Changing a nanobody against a YlxR protein

The target is a YlxR domain-containing protein from Lachnospiraceae, possibly a single domain of it: MAKKIPMRQCIGCGEMKSKKEMIRVLRTDEQGIILDATGRKNGRGAYICPDPECMRKARKSRGLDRAFKMPVPDEIYDSLTKEIEVFE

The starting binder is a 124-residue nanobody, numbered sequentially rather than by an antibody scheme: DVQLVESGGGLVQPGGSLRLSCAYSGSDEDIVAMDWYRQAPGKERELVAGIFTGGGTGADSTNYADSVKGRFTISRDSAKNTVYLQMNSLKPEDTAVYYCNAMVAEEDYIDAYWGQGTQVTVSS

Predicted complex (target, then binder):
């Protein structure tokens, strides 16, 4: 059977895209909420486009709070947005 | 898998009200959030309202797009497996297909399920 590329929803814009097109966002016990550019870290991940505007949208919609079922401070959203801005 | 069925759309005059329903069913799934999105012709899909349990007290948390705050209310009746969107003071710019979306926790990722959509048209 033909292989399907897994599709995930961007927590910012809501669009369905392949995992390869997006950055994985993880909630971890020790490091809090981080970006996992490698896709290899353990844990449950949400996905976001590599576009800072999508993280700004997620901040307004509380996309991470919804995905992880916990309050996520605005400071975390701002920090992650800055990390995405430096992606080449 | 989760299945979502929207209902309650229709044609309404400006200033009117509609109540959208999203009935959800499927196997034993960990639904972490339910959202309403909308898409008008020629526009990008946008989040309208969301509801989730995760505010630390067991009570539902809600969020809304700025364009609908004060006019739309999202709510959930878990006994009926249904999420509602009460839309008041409707405006022509609210015209769109409204989609129900569920976020489901899997072991290693968050999955998404979508309904087929229900049309809302606000016109005189």
């Amino acid at each position: 059977m033909a292989k399907k590329i897994p599709m995930r929803q961007c927590i910012g814009c809501g669009e369905m895209k392949s995992k390869k097109e997006m950055i994985r966002v993880l909630r971890t016990d020790e490091q809090g909420i981080i970006l996992d550019a490698t896709g290899r870290k353990n844990g449950r991940g949400a996905y976001i486009c590599p576009d800072p505007e999508c993280m700004r949208k997620a901040r307004k919609s509380r996309g991470l709070d919804r995905a992880f079922k916990m309050p996520v401070p605005d400071e975390i959203y701002d920090s992650l947005t800055k990390e995405i801005e430096v992606f080449e | 898998d989760v299945q979502l069925v929207e209902s309650g759309g229709g044609l309404v005059q400006p200033g009117g009200s509609l109540r959208l329903s999203c009935a959800y069913s499927g196997s034993d799934e960990d639904i972490v959030a339910m959202d309403w999105y909308r898409q008008a012709p020629g526009k990008e899909r946008e989040l309208v309202a969301g509801i989730f349990t995760g505010g630390g007290t067991g009570a539902d948390s809600t969020n809304y797009a700025d364009s609908v705050k004060g006019r739309f209310t999202i709510s959930r009746d878990s006994a009926k497996n249904t999420v509602y969107l009460q839309m008041n003071s409707l405006k022509p710019e609210d015209t769109a297909v409204y989609y129900c979306n569920a976020m489901v926790a899997e072991e290693d990722y968050i999955d998404a399920y979508w309904g087929q959509g229900t049309q809302v048209t606000v016109s005189s």

The site is rich in basic residues. The binder's CDR1 and CDR2 meet the target's D65 to M70, at the end of a helix and in the following loop. CDR3 lies against the target's R8, Q9, R44, G45 and A67, and framework residues add further contacts. All structures and outcomes here are computational predictions, not measurements. Each candidate is compared with its parent, the best design so far.

What does Y109E+I110Y do in CDR3? It is predicted to be very damaging. In the parent, Y109 rests against the target's R8, while I110 touches the target's R44 and A67 and pairs its backbone with G45. The candidate cannot be placed reliably, so its contacts are unknown and neither change can be singled out.

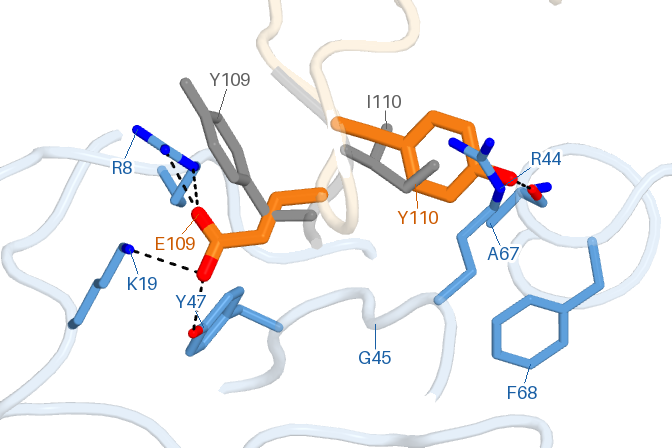
Y109E+I110Y near the target's R8, R44 and A67, with old side chains gray, new ones orange and target residues blue. The close-ups each come from a single predicted structure, whose polar contacts are dashed; only those that persist from model to model count as bonds in the text.

How does G54R+Y109F fare? The modelled interaction gets much weaker, and no dependable pose emerges. The binder's G54, in CDR2, makes a backbone hydrogen bond with the target's M70. Arginine adds bulk and positive charge there, while phenylalanine removes the hydroxyl of Y109. Either could matter.

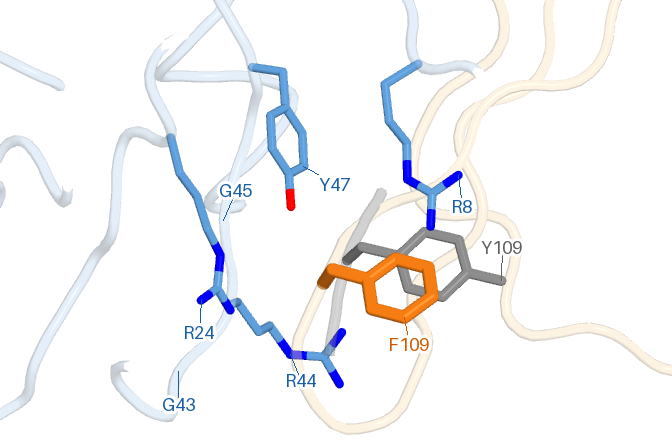
Y109F with the target's R8, R24 and R44.

What about V32E+A105E+E106W? This is computed to be unfavorable. The parent's V32, in CDR1, touches the target's K69, while A105 and the backbone of E106, in CDR3, meet its R44. Glutamates might seem natural partners for these basic residues, but the pose is too uncertain to show any pairing.

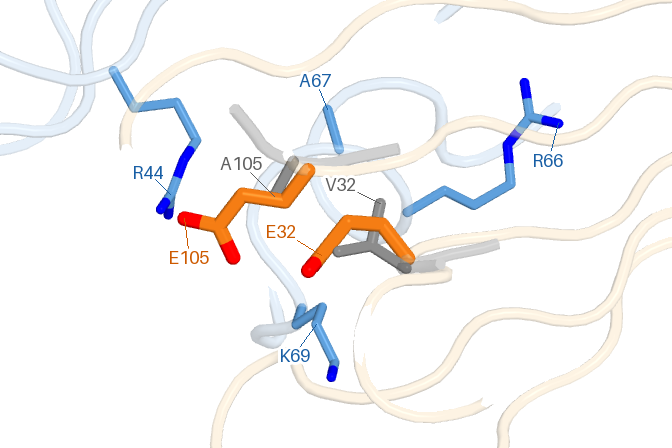
V32E and A105E laid onto the parent's pose, near the target's R44 and K69.

How does the binder take T53E+A112Y? The pair is predicted to impair binding severely. T53, in CDR2, only grazes the target's K69, whereas A112, in CDR3, sits against its Q9 and M16. A tyrosine may be too large there, though the paired changes and an unreliable pose leave that open.

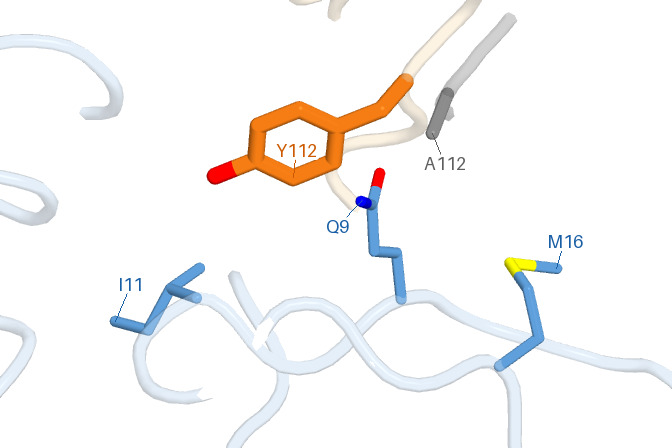
A112Y beside the target's Q9, I11 and M16.

What follows from V32S+A33S+D111N? The modelled interaction gets stronger, and this becomes the parent. The binder's S32 keeps the contact with the target's K69, reaches A67 and hydrogen-bonds to its backbone. S33 stays against the target's R66, which the binder's M103 now touches too. Position 111, in CDR3, has no steady contact before or after. The new hydrogen bond plausibly helps, although no change is tested alone and the binder's E44 moves near the target's like-charged E15.

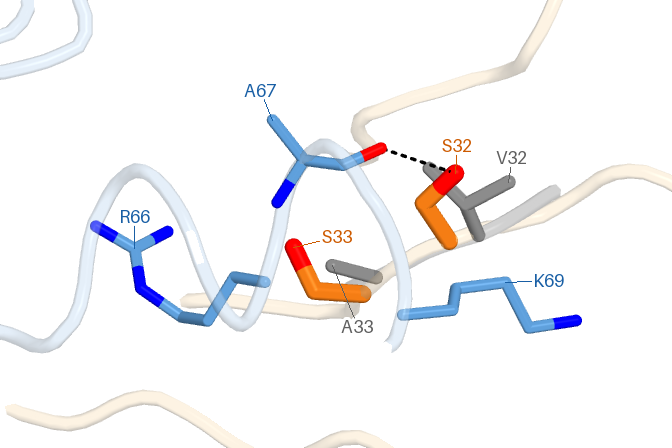
V32S and A33S with the target's R66, A67 and K69.

What happens with I31Y in CDR1? It is computed to be highly unfavorable, leaving no trustworthy pose. The binder's I31 hardly reaches the target's K69, so its contacts do not explain the result.

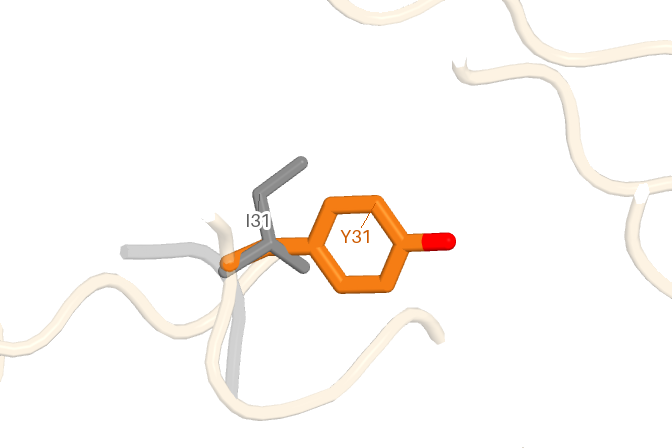
I31Y, with no target residue close enough to draw.

And I110L? It is predicted to be very damaging, and the complex cannot be modelled with confidence. The parent's I110 nestles against the target's R44, A46 and A67, its backbone bonded to G45. Leucine is the same size but branches farther from the backbone, which suggests that this spot depends on shape as well as hydrophobicity.

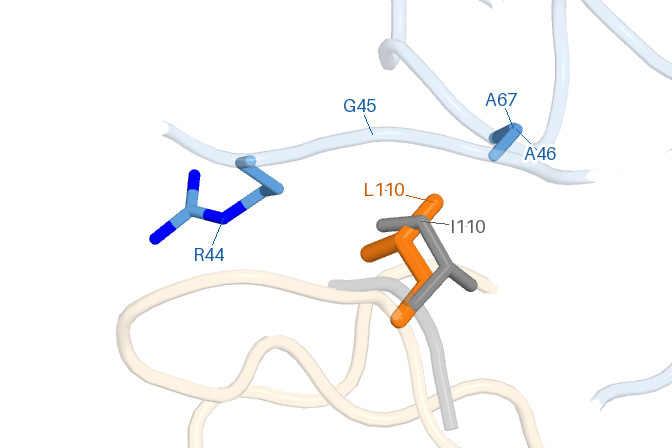
I110L among the target's R44, G45, A46 and A67.

What does A112G bring? It is predicted to improve binding and is carried forward. Without the methyl group, the binder only brushes the target's Q9 and M16 here, but the interface shifts elsewhere. The binder's E44 leaves the target's E15 and forms a salt bridge with K57. The binder's I110 gains the target's F68, its N63 trades side-chain contact with S61 for R62, and its Y37 loses G14. Glycine may let the nanobody settle into a better position.

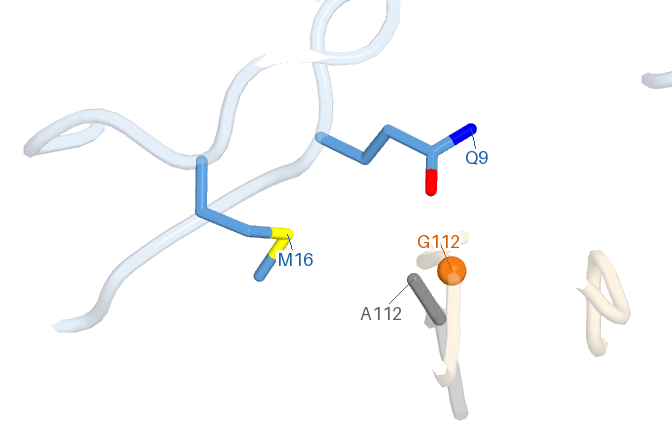
A112G next to the target's Q9 and M16.

What is the effect of F52E in CDR2? The modelled interaction weakens sharply, with no credible pose. The binder's F52 lies across the target's D65, R66 and K69. Glutamate probably cannot replace the ring's broad surface, and it could be repelled by D65 despite the two basic neighbors.

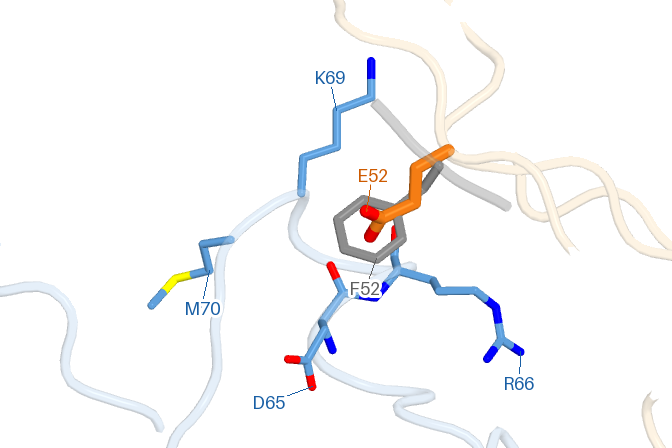
F52E with the target's D65, R66, K69 and M70.

How does E107G in CDR3 compare? It is predicted to be tolerated, with no clear gain, so the parent stays. Both residues merely skim the target's R44. The binder's D108 gains a backbone hydrogen bond to the target's R24, while its E106 loses one to R44 and its I110 loses F68. These shifts may cancel.

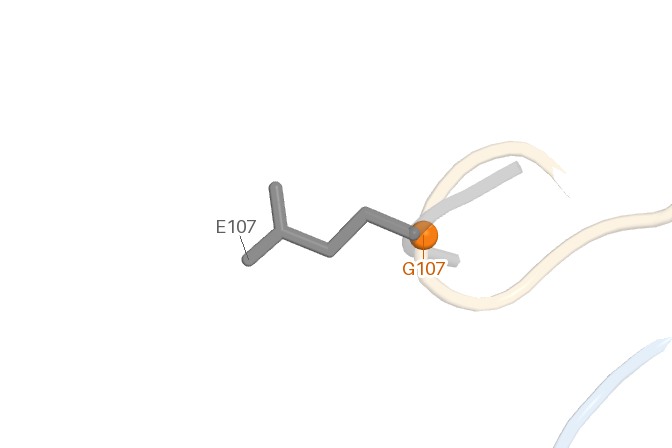
E107G, with no target residue near enough to show.

What comes of F52R+G55R+Y109R? It is predicted to impair binding greatly. The binder's R52 keeps the ring's contacts and adds the target's M70. R55, in CDR2, touches the target's K69 but loses glycine's backbone bond to it, and R109 puts positive charge beside the target's R8. The binder's T53 gains a hydrogen bond to K69, but its D108 loses the backbone pairing with G45. Three extra positive charges probably suit this basic surface poorly.

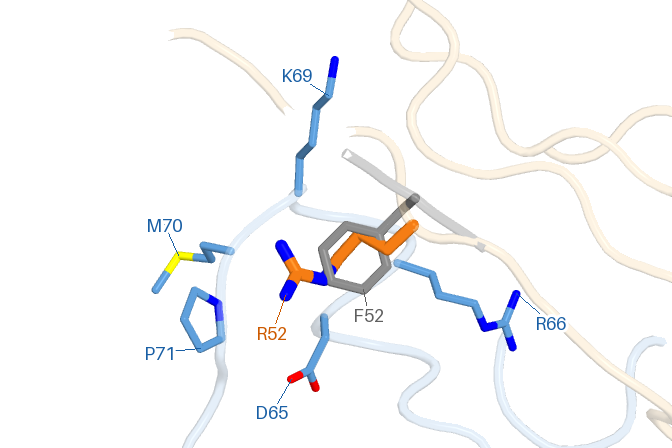
F52R near the target's D65, R66, K69 and M70.

What does G55Y do alone? It is computed to be unfavorable. The binder keeps its backbone bond to the target's K69 and adds side-chain contact, but its framework W114 loses the target's Q9. The ring may shift the binder's seating, though the contacts do not settle this.

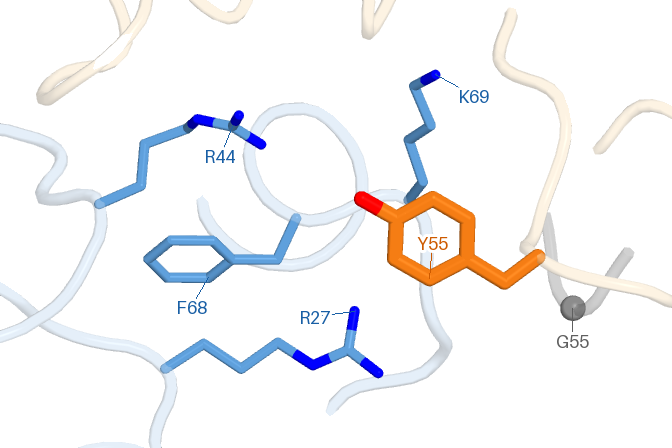
G55Y near the target's R27, F68 and K69.

And G55I? This is predicted to be advantageous and becomes the parent. Isoleucine also keeps the backbone bond and leans on the target's K69, and the binder's F52 now reaches the target's M70. A compact hydrophobic side chain may fit along the lysine's carbon chain better than a large ring.

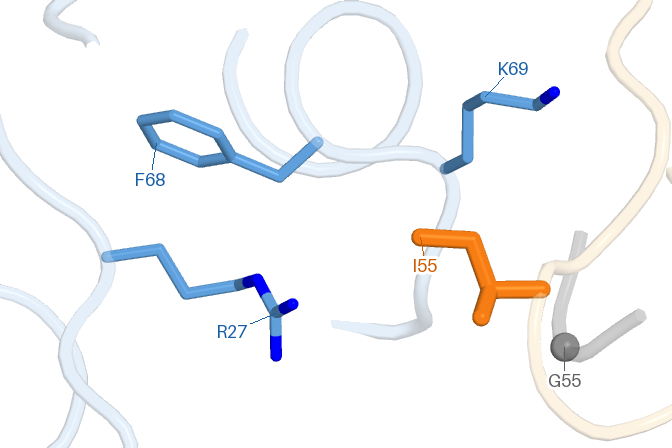
G55I with the old binder laid onto the new pose, near the target's R27, F68 and K69.

How does M34L+G54S fare? The modelled interaction gets stronger, and both changes are kept. The binder's position 34, in CDR1, has no steady target contact with either residue. S54 lightly touches the target's P71 as well as K69, while the binder's E107 loses a backbone bond to R44. These contacts do not account for the gain.

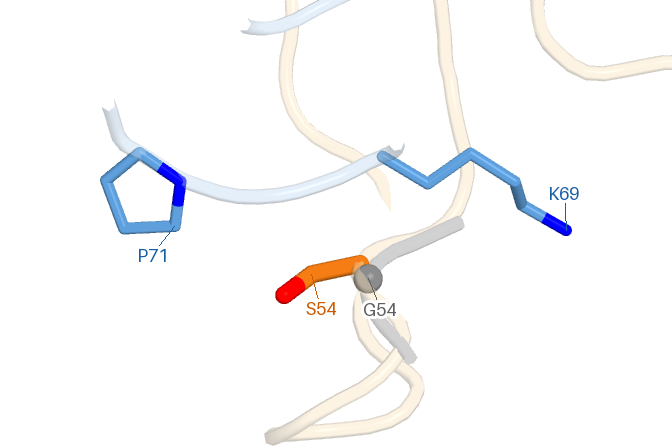
G54S beside the target's K69 and P71.

What about F52L+N101D? It is computed to be strongly unfavorable. The binder's L52 retains only the target's R66, losing D65, K69 and M70, and its S32 lets go of A67. D101, in CDR3, keeps asparagine's hydrogen bond to the target's Q9. New hydrogen bonds from the binder's Y37, T53 and E107 do not compensate. Losing the ring is a likely cause, though the added charge may contribute.

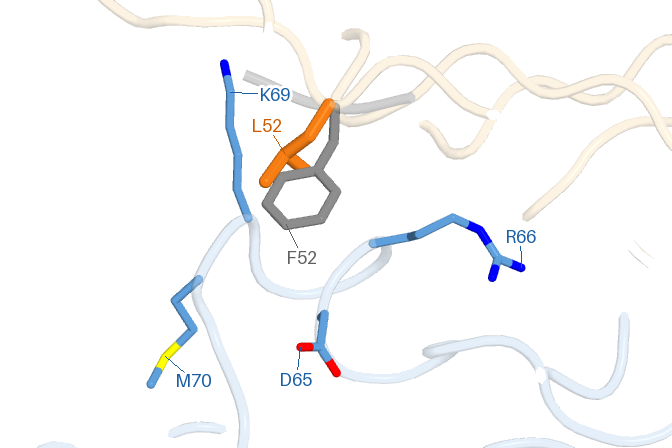
F52L with the target's D65, R66, K69 and M70.

What does S33T+G112V do? It is predicted to be severely damaging, and the binder's placement becomes uncertain. In the parent, S33 touches the target's R66, and the backbone of G112 now hydrogen-bonds to its Q9. Both changes add branched bulk, which may crowd either spot.

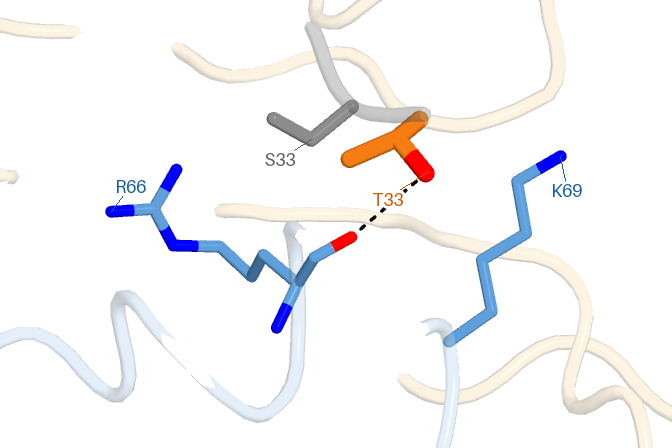
S33T near the target's R66 and K69.

How does S32E+I55E+G112S compare? The modelled interaction gets far weaker, with no reliable pose. The changes remove the serine that bonds to the target's A67, the isoleucine against its K69 and the glycine beside its Q9. Their effects cannot be separated.

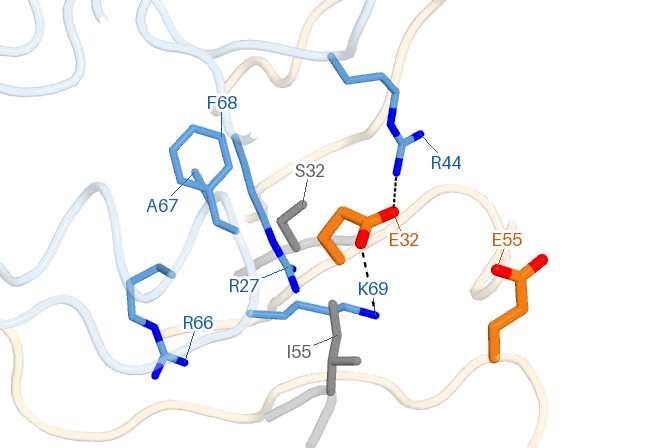
S32E and I55E near the target's R44, A67 and K69.

The best design carries V32S+A33S+M34L+G54S+G55I+D111N+A112G, has a confidently modelled interface and is predicted to bind far better than the start: DVQLVESGGGLVQPGGSLRLSCAYSGSDEDISSLDWYRQAPGKERELVAGIFTSIGTGADSTNYADSVKGRFTISRDSAKNTVYLQMNSLKPEDTAVYYCNAMVAEEDYINGYWGQGTQVTVSS

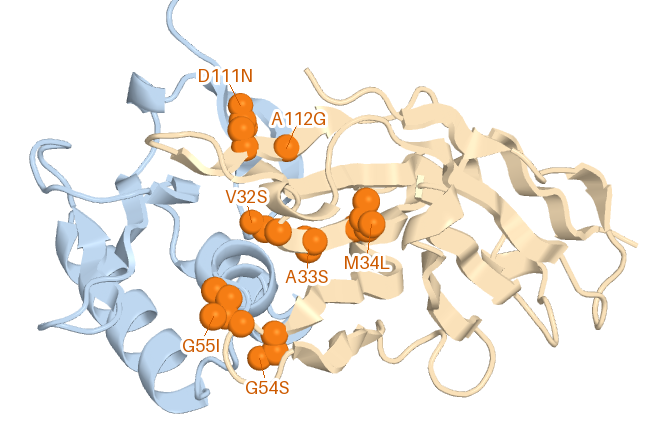
The final complex, with the target pale blue, the binder pale orange and side chains that differ from the start as orange spheres.

Against this target, the predictions favor close fit and backbone hydrogen bonds. In CDR2, they favor the aromatic F52 across the target's D65, R66, K69 and M70, and the compact, hydrophobic I55 against K69. In CDR1, small polar S32 bonds to the target's A67 backbone, though it arrived with other changes. In CDR3, they favor isoleucine at 110, against the target's R44, A67 and F68, and glycine at 112. The binder's N101 and G112 hydrogen-bond to the target's Q9, and N111 ends up bonding to the backbone of M7 and Q9. Salt bridges join the binder's D35 and E44 to the target's R66 and K57, though neither binder position was varied.

The predictions argue against glutamate at the binder's position 52, leucine at 110 and tyrosine at 31 or 55. Less certainly, because these changes came in groups, they argue against added arginines, replacing Y109 and enlarging position 112. Although the site is basic, every candidate that introduced an acidic residue is predicted to bind less well than its parent.